# Minibinder variants against the RimO TRAM domain

The target is the TRAM domain of ribosomal protein uS12 methylthiotransferase RimO from Thermoanaerobacter sp.

Target sequence: LSKVGKQLEVLIEGFEDGIYYGRSYMDAPEIDGVVYVKSDKKLKAGDFVVATITDAYEYDLVGEY

Starting binder sequence: GEMFVARVTVRRNETVRLEVTARIPKGAPLRRVRARVVVINLDKSGHADITMKVEVEQGDEDDKVIVRATITFKEAGRYWIVIRVVVRPPNQ

Co-folded model of the target and the binder:
């Protein structure tokens, strides 16, 4: 099931060495899955952003905000 | 599971070697340990054009493993390399 090209709401959990990361509230469960978010805008833990998904891996997604 | 992030700027055909030590539950056998490595191109979307070898070894203590990633980048650019170490539960 590919999510690439779709928009997902992501709860930002943190920022590490230039990468934002968080979780998406999707119906399908993913064990320990993370959404990495590329953003030129400054974000903080607790922000909800709508990210466009650009890559999908076995457990993780990459998106842009 | 522990997460390690490196941001690198590389030239065409450059190889980056990373080594990290991750904590795992004491006594967990190596066969239950997974290193999930994701390489993210910061300059464009889509899967990075790379080749990669990932090895996981038992560390000096029974609650540690060493993850080694060797990554060759076909395109110059800026990348995130994310290493996540997860341990599968017993009987799975």
């Amino acid at each position: 099931l590919s999510k690439v090209g779709k928009q997902l709401e992501v709860l930002i959990e943190g920022f590490e060495d230039g990468i934002y990361y968080g979780r998406s509230y999707m119906d399908a469960p993913e064990i320990d899955g993370v959404v990495y978010v590329k953003s030129d805008k400054k974000l903080k833990a607790g922000d909800f952003v709508v990210a466009t998904i650009t890559d999908a891996y076995e457990y993780d997604l990459v998106g842009e905000y | 599971g522990e997460m390690f992030v490196a941001r690198v700027t590389v030239r065409r055909n450059e190889t980056v070697r990373l080594e990290v030590t991750a904590r795992i539950p004491k006594g967990a056998p190596l066969r239950r340990v997974r290193a999930r490595v994701v390489v993210i191109n910061l300059d464009k979307s889509g899967h990075a054009d790379i080749t990669m070898k990932v090895e996981v070894e038992q560390g000096d203590e029974d609650d540690k493993v060493i993850v080694r990633a060797t990554i060759t980048f076909k395109e110059a650019g800026r990348y995130w390399i994310v290493i996540r170490v997860v341990v599968r539960p017993p009987n799975q």

All structures and binding effects here are computed, and only experiments could confirm them.

## Binder strand 6 opposite target Asp32

The first step is p.Val86Lys on binder strand 6, where valine only grazes target Asp32. The substitution is predicted to be neutral, and the starting design remains the running best. Lysine rests against Asp32 and forms a salt bridge with it, but the attraction may do little more than repay the cost of stripping water from the charges.

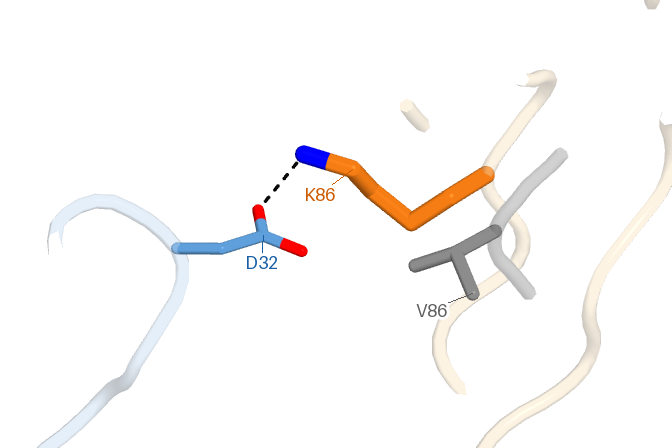
Binder substitution p.Val86Lys is shown with the old side chain in gray, the new one in orange and target Asp32 in blue. Dashes in these pictures mark polar contacts in a single prediction; the text counts only contacts that most of the models share.

On the same strand, p.Arg84Lys replaces an arginine that forms salt bridges with target Asp32 and Asp60 and hydrogen-bonds to the Asp32 backbone. Computed binding is about the same, so arginine stays. Lysine keeps only the bridge to Asp60, which suggests that this is the more useful pairing.

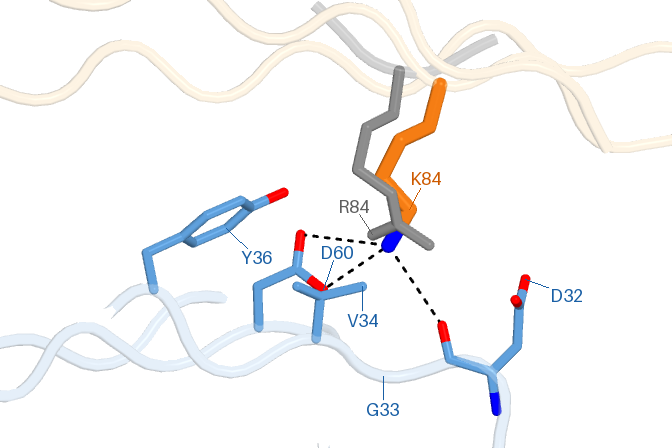
Binder p.Arg84Lys is shown with target Asp32, Val34, Tyr36 and Asp60.

## The binder loop and strand 3

In the loop after strand 3, p.Ser45Asp changes a serine in faint contact with target Lys38, Thr54, Asp55 and Glu64. Predicted affinity is essentially unchanged, and the substitution is not kept. Aspartate lies against Thr54 but brings its negative charge near Glu64. Binder His47 gains a hydrogen bond to target Asp55 while binder Gly46 loses one, so gains and losses may cancel.

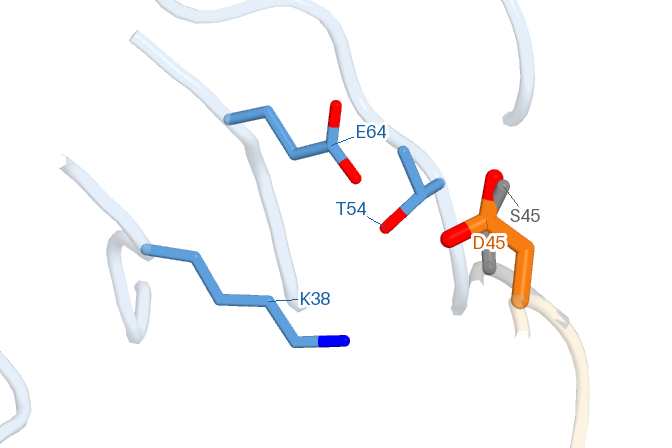
Binder p.Ser45Asp appears beside target Lys38, Thr54 and Glu64.

On strand 3, p.Arg36His replaces an arginine that leans on target Tyr59. Predicted binding is stronger, and this variant becomes the running best. Histidine keeps the Tyr59 contact, adds contact with target Asp32 and Asp60, and hydrogen-bonds to Asp60. Binder Arg34, Val38 and Ile40 also gain packing, although binder Gly46 and His47 lose backbone hydrogen bonds. A compact polar ring seems to suit this mixture of aromatic and acidic groups.

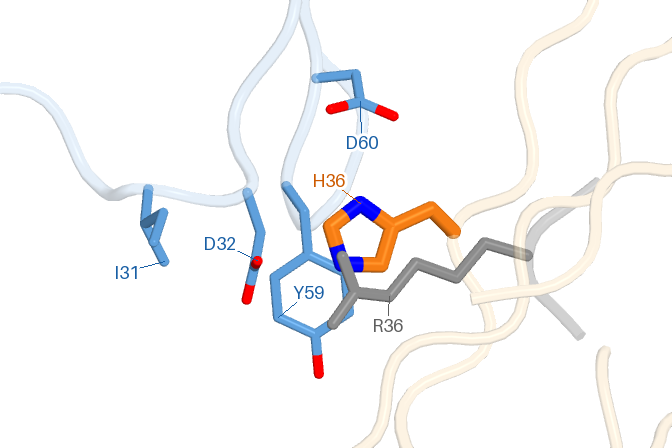
Binder p.Arg36His is drawn with target Ile31, Asp32, Tyr59 and Asp60.

Next door, p.Ala35Trp enlarges an alanine that just brushes target Tyr59. Computed binding goes down, and alanine is retained. Tryptophan finds no lasting contact with the target. Binder strand 1 gains packing, but binder Ile40 leaves target Ile19 and binder Met52 leaves target Tyr57, so the bulk may disturb how the binder sits.

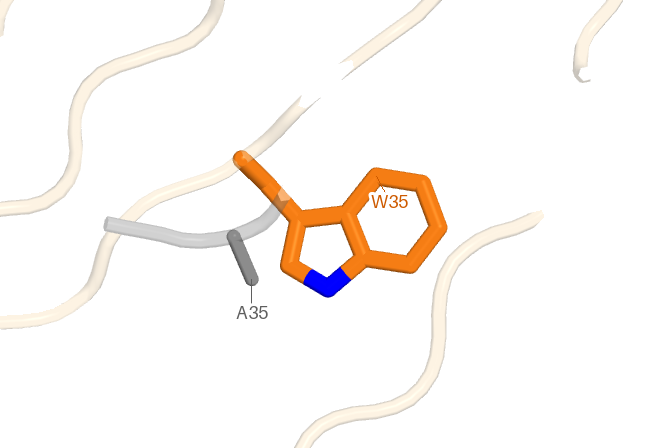
Binder p.Ala35Trp is shown with no target residue near enough to draw.

Further along strand 3, p.Val38Ser replaces a valine nestled among target Tyr36, Tyr57 and Asp60. Predicted affinity is far lower, and valine stays. Serine still meets both tyrosines but no longer reaches Asp60. It probably underfills the space and puts a hydroxyl where the aromatic rings favor a nonpolar surface.

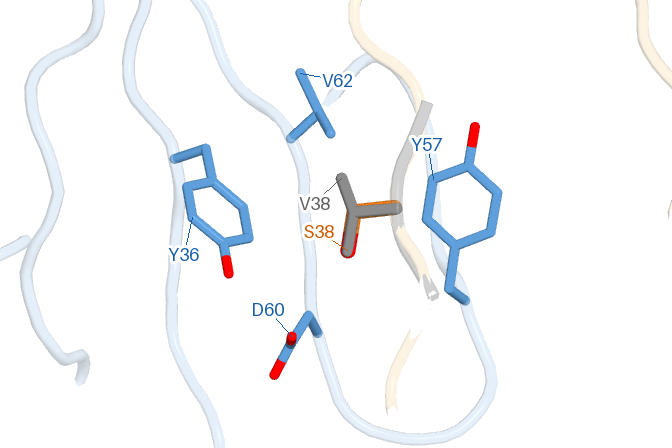
Binder p.Val38Ser appears with target Tyr36, Tyr57, Asp60 and Val62.

## Around target Asp55, Lys38 and Tyr59

The next step, p.Ala48Val, alters a binder loop residue with a backbone hydrogen bond to target Asp55. It is predicted to be beneficial and joins His36 in the running best. Valine preserves that bond and adds packing against Asp55, while binder His47 gains a hydrogen bond to the backbone of target Thr54. The branched side chain may both fill space and steady the loop.

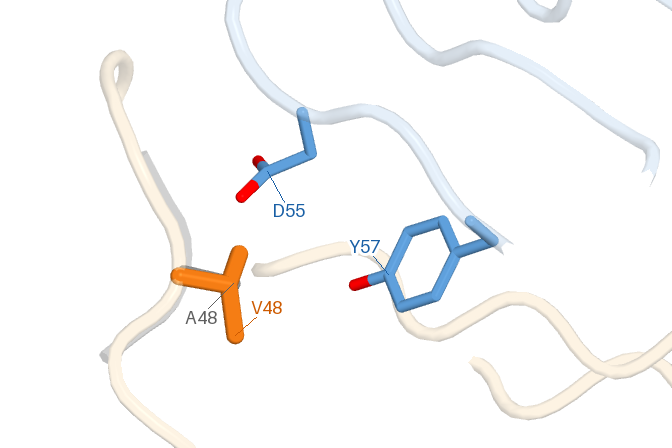
Binder p.Ala48Val is shown beside target Asp55 and Tyr57.

On strand 3, p.Asn41Arg changes a residue that holds target Lys38 through a backbone hydrogen bond. Predicted binding is much the same, and asparagine remains. Arginine makes the same bond and adds nothing, as expected for a main-chain contact.

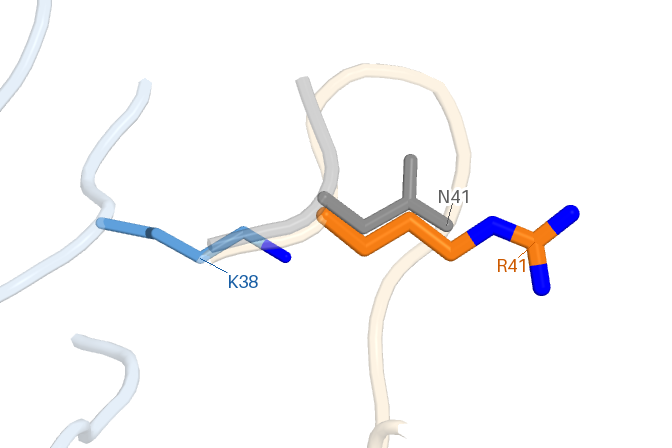
Binder p.Asn41Arg is drawn with target Lys38.

Back in the loop, p.His47Asn replaces a histidine that lies against target Asp55 and hydrogen-bonds to it and to the backbone of target Thr54. The variant is a far poorer predicted binder and is set aside. Asparagine makes only marginal contact with either residue. Although polar, it is probably too short or the wrong shape to reproduce the ring's interactions.

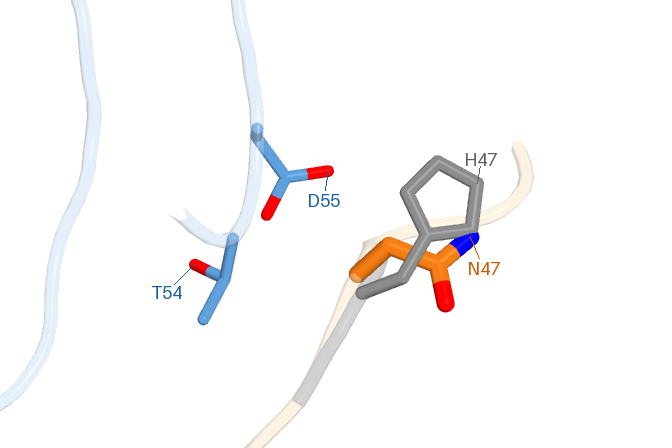
Binder p.His47Asn appears with target Thr54 and Asp55.

On strand 3, p.Arg34Trp exchanges an arginine that rests on target Tyr59. Computed binding goes down sharply, so arginine is kept. Tryptophan also meets Tyr59, but binder His36 loses its packing with target Asp60, and binder His47 and Val48 loosen their hold on target Thr54 and Asp55. The large ring may shift the whole binder, and losing a positive charge near an acidic surface may add to the cost.

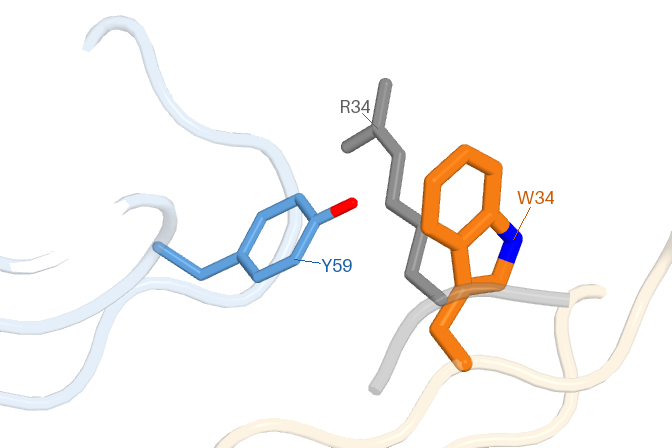
Binder p.Arg34Trp is shown beside target Tyr59.

With p.His47Leu, a nonpolar side chain replaces the loop histidine that bonds to target Thr54 and Asp55. Predicted binding is weaker, and the running best stands. Leucine still lies against Asp55 but makes neither hydrogen bond, and binder His36 loses its grip on target Asp60. Packing alone appears insufficient here.

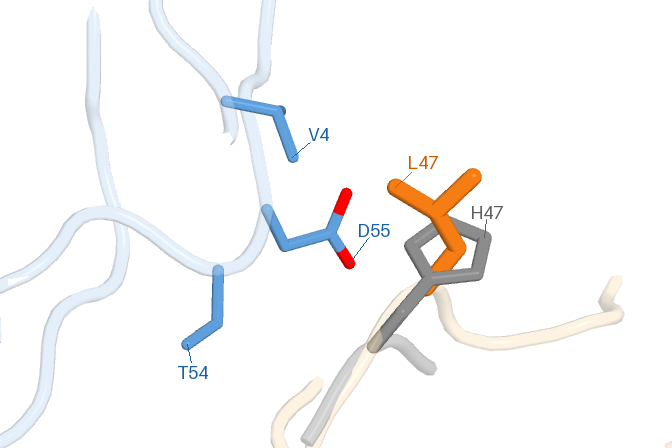
Binder p.His47Leu is drawn with target Val4, Thr54 and Asp55.

The following step, p.Asn41Thr, returns to the strand 3 residue with a backbone bond to target Lys38. It is predicted to be neutral and is not carried forward. The bond survives, though some contacts lapse elsewhere, including that of binder Trp80 with target Tyr36. As with arginine, the side chain's identity seems to matter little.

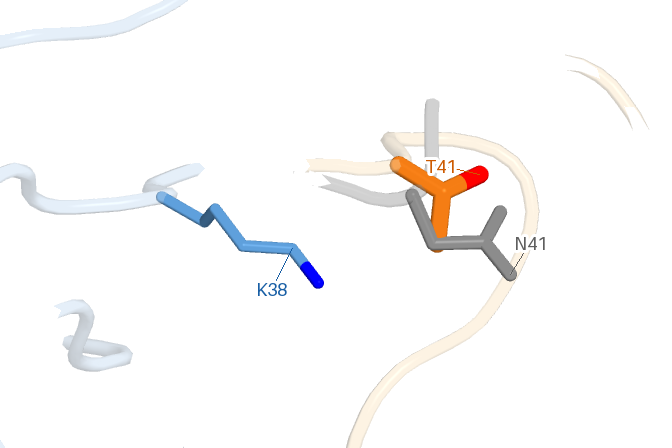
Binder p.Asn41Thr appears beside target Lys38.

Also on strand 3, p.Ala35Leu replaces the alanine at the fringe of target Tyr59. Predicted affinity is lower, and alanine again stays. Leucine engages Tyr59 no better, while binder Gly46 and His47 lose hydrogen bonds to target Glu64 and Thr54, respectively. Together with the tryptophan result, this suggests that bulk here unsettles the interface without adding useful contact of its own.

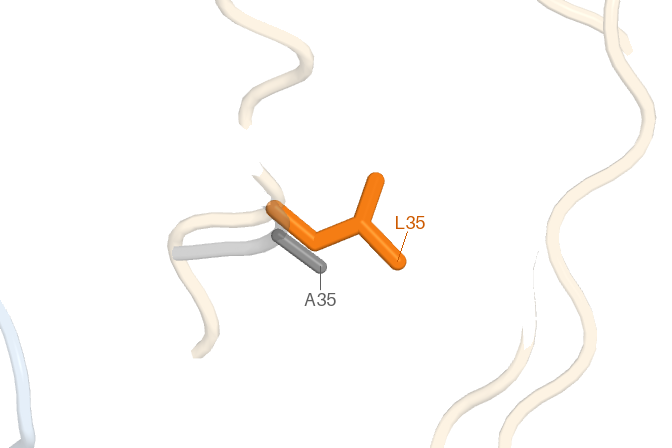
Binder p.Ala35Leu is shown without target residues, as none is close enough to draw.

## The binder loop at target Thr54, Asp55 and Glu64

The substitution p.His47Lys puts a flexible cation in place of the ring that bonds to target Thr54 and Asp55. It is predicted to be deleterious and is dropped. Lysine contacts Asp55, forms a salt bridge with it and pairs backbone to backbone with Thr54. However, binder His36 loses target Asp60 and binder Gly46 loses target Glu64. Histidine may fit this site in a way that better supports the remaining interface.

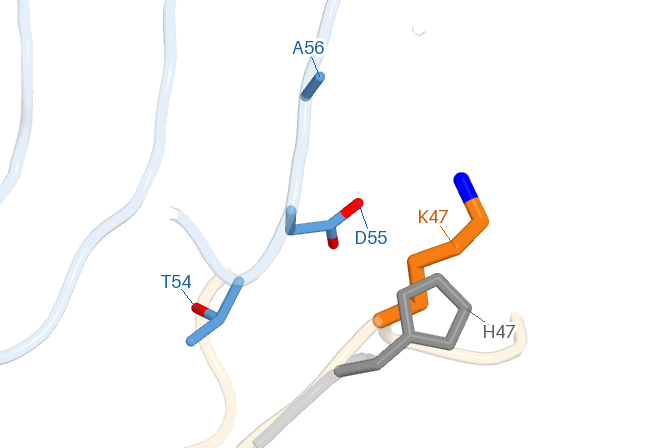
Binder p.His47Lys is drawn with target Thr54, Asp55 and Ala56.

Beside it, p.Gly46Asp replaces a glycine with a backbone hydrogen bond to target Glu64. Computed binding goes down, so glycine remains. Aspartate loses that bond and only skims target Asp55, although binder Ser45 picks up a bond to Glu64. The loop may need glycine's backbone freedom, and the acidic surroundings may also disfavor the charge.

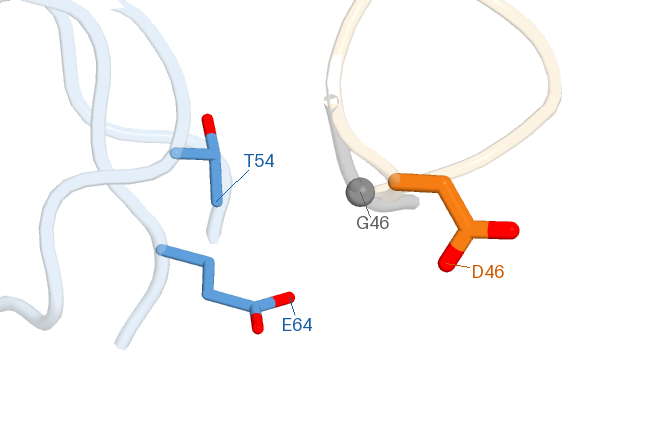
Binder p.Gly46Asp appears with target Thr54 and Glu64.

## Binder strands opposite target Asp60 and Tyr36

The substitution p.Arg84Lys now recurs in the binder carrying His36 and Val48. Here the strand 6 arginine bridges to target Asp60, contacts target Val34 and hydrogen-bonds to the backbone of target Asp32. This time predicted binding is weaker, and arginine is retained. Lysine keeps only slight contact with Val34. It held the Asp60 bridge in the earlier background, so losing it may explain the difference.

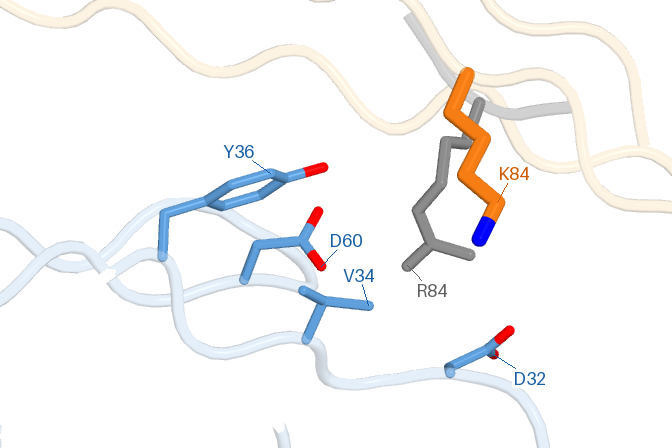
Binder p.Arg84Lys is drawn with target Asp32, Val34, Tyr36 and Asp60.

On strand 3, p.His36Phe replaces the histidine that contacts target Asp32, Tyr59 and Asp60 and hydrogen-bonds to Asp60. Predicted affinity is far lower, and histidine stays. Phenylalanine settles against target Ile31 and Tyr59, abandoning both aspartates, and binder His47 and Val48 also lose contacts. The site seems to favor a ring that can hydrogen-bond, which neither phenylalanine nor the original arginine offers.

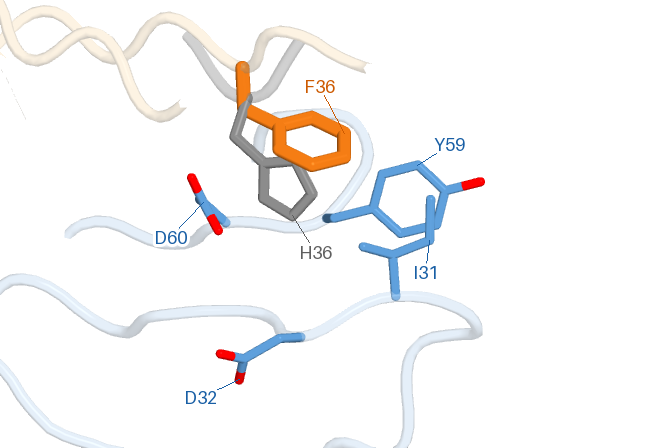
Binder p.His36Phe appears with target Ile31, Asp32, Tyr59 and Asp60.

On strand 6, p.Val82Ser changes a valine that now has only glancing contact with target Tyr36. The variant is a better predicted binder and becomes the running best. Serine touches Tyr36 just as lightly, so its own contacts do not explain the gain. Binder Met3 now meets target Glu16 and Tyr36, and binder Trp80 bonds to the Glu16 backbone, while binder Arg7 loses packing and binder His47 loses its bond to target Thr54. The smaller residue may let its neighbors settle closer.

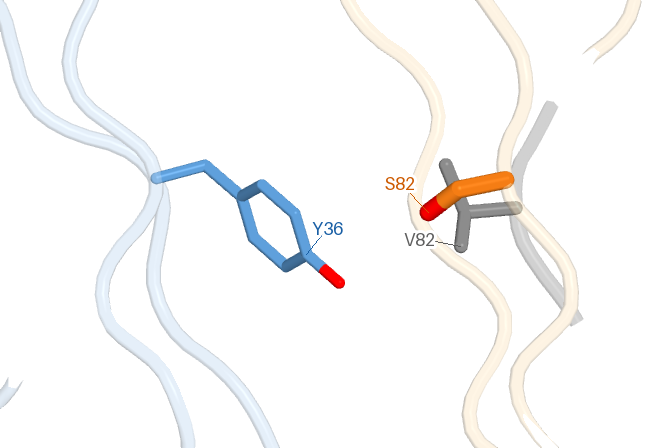
Binder p.Val82Ser is shown beside target Tyr36.

## The interface as a whole

The best design overall combines p.Arg36His, p.Ala48Val and p.Val82Ser. Its predicted binding is far stronger than that of the start, and its interface is modelled with confidence.

Final binder sequence: GEMFVARVTVRRNETVRLEVTARIPKGAPLRRVRAHVVVINLDKSGHVDITMKVEVEQGDEDDKVIVRATITFKEAGRYWISIRVVVRPPNQ

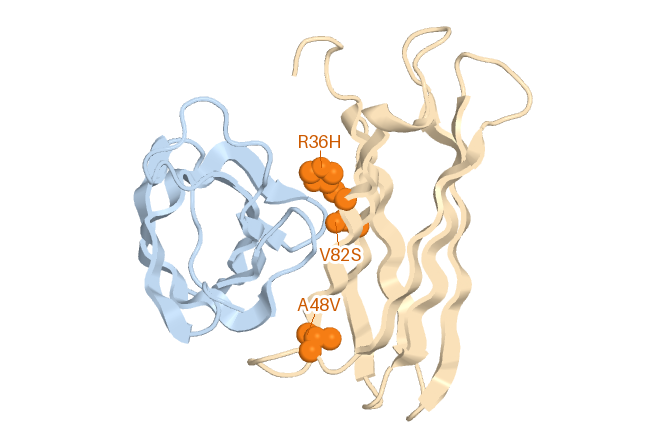
The final complex is shown with the target in pale blue, the binder in pale orange and the side chains that differ from the start as orange spheres.

The predictions favor an interface built around binder strand 3. Binder position 36 prefers histidine, a polar ring that meets target Tyr59 and bonds to target Asp60, and position 38 prefers nonpolar valine against target Tyr36 and Tyr57. Binder Arg34 contacts target Tyr59 and, in the final model, bridges to target Asp32. Backbone hydrogen bonds tie binder Val39 to target Tyr57 and binder Asn41 to target Lys38, with position 41 accepting varied side chains.

In the binder loop, they favor glycine at 46, histidine at 47 and valine at 48, facing target Glu64 and Asp55. On strand 6, they favor Arg84 reaching target Asp60 and a small serine at 82. Binder Ile40 and Trp80 both cover target Ile19 and Tyr36, though neither is tested by substitution.

The predictions argue against bulk at binder position 35, tryptophan at 34, phenylalanine at 36, serine at 38, aspartate at 46 and every replacement tried for His47. An added salt bridge does not by itself raise computed binding, and a substitution that is neutral in one background can be costly in another.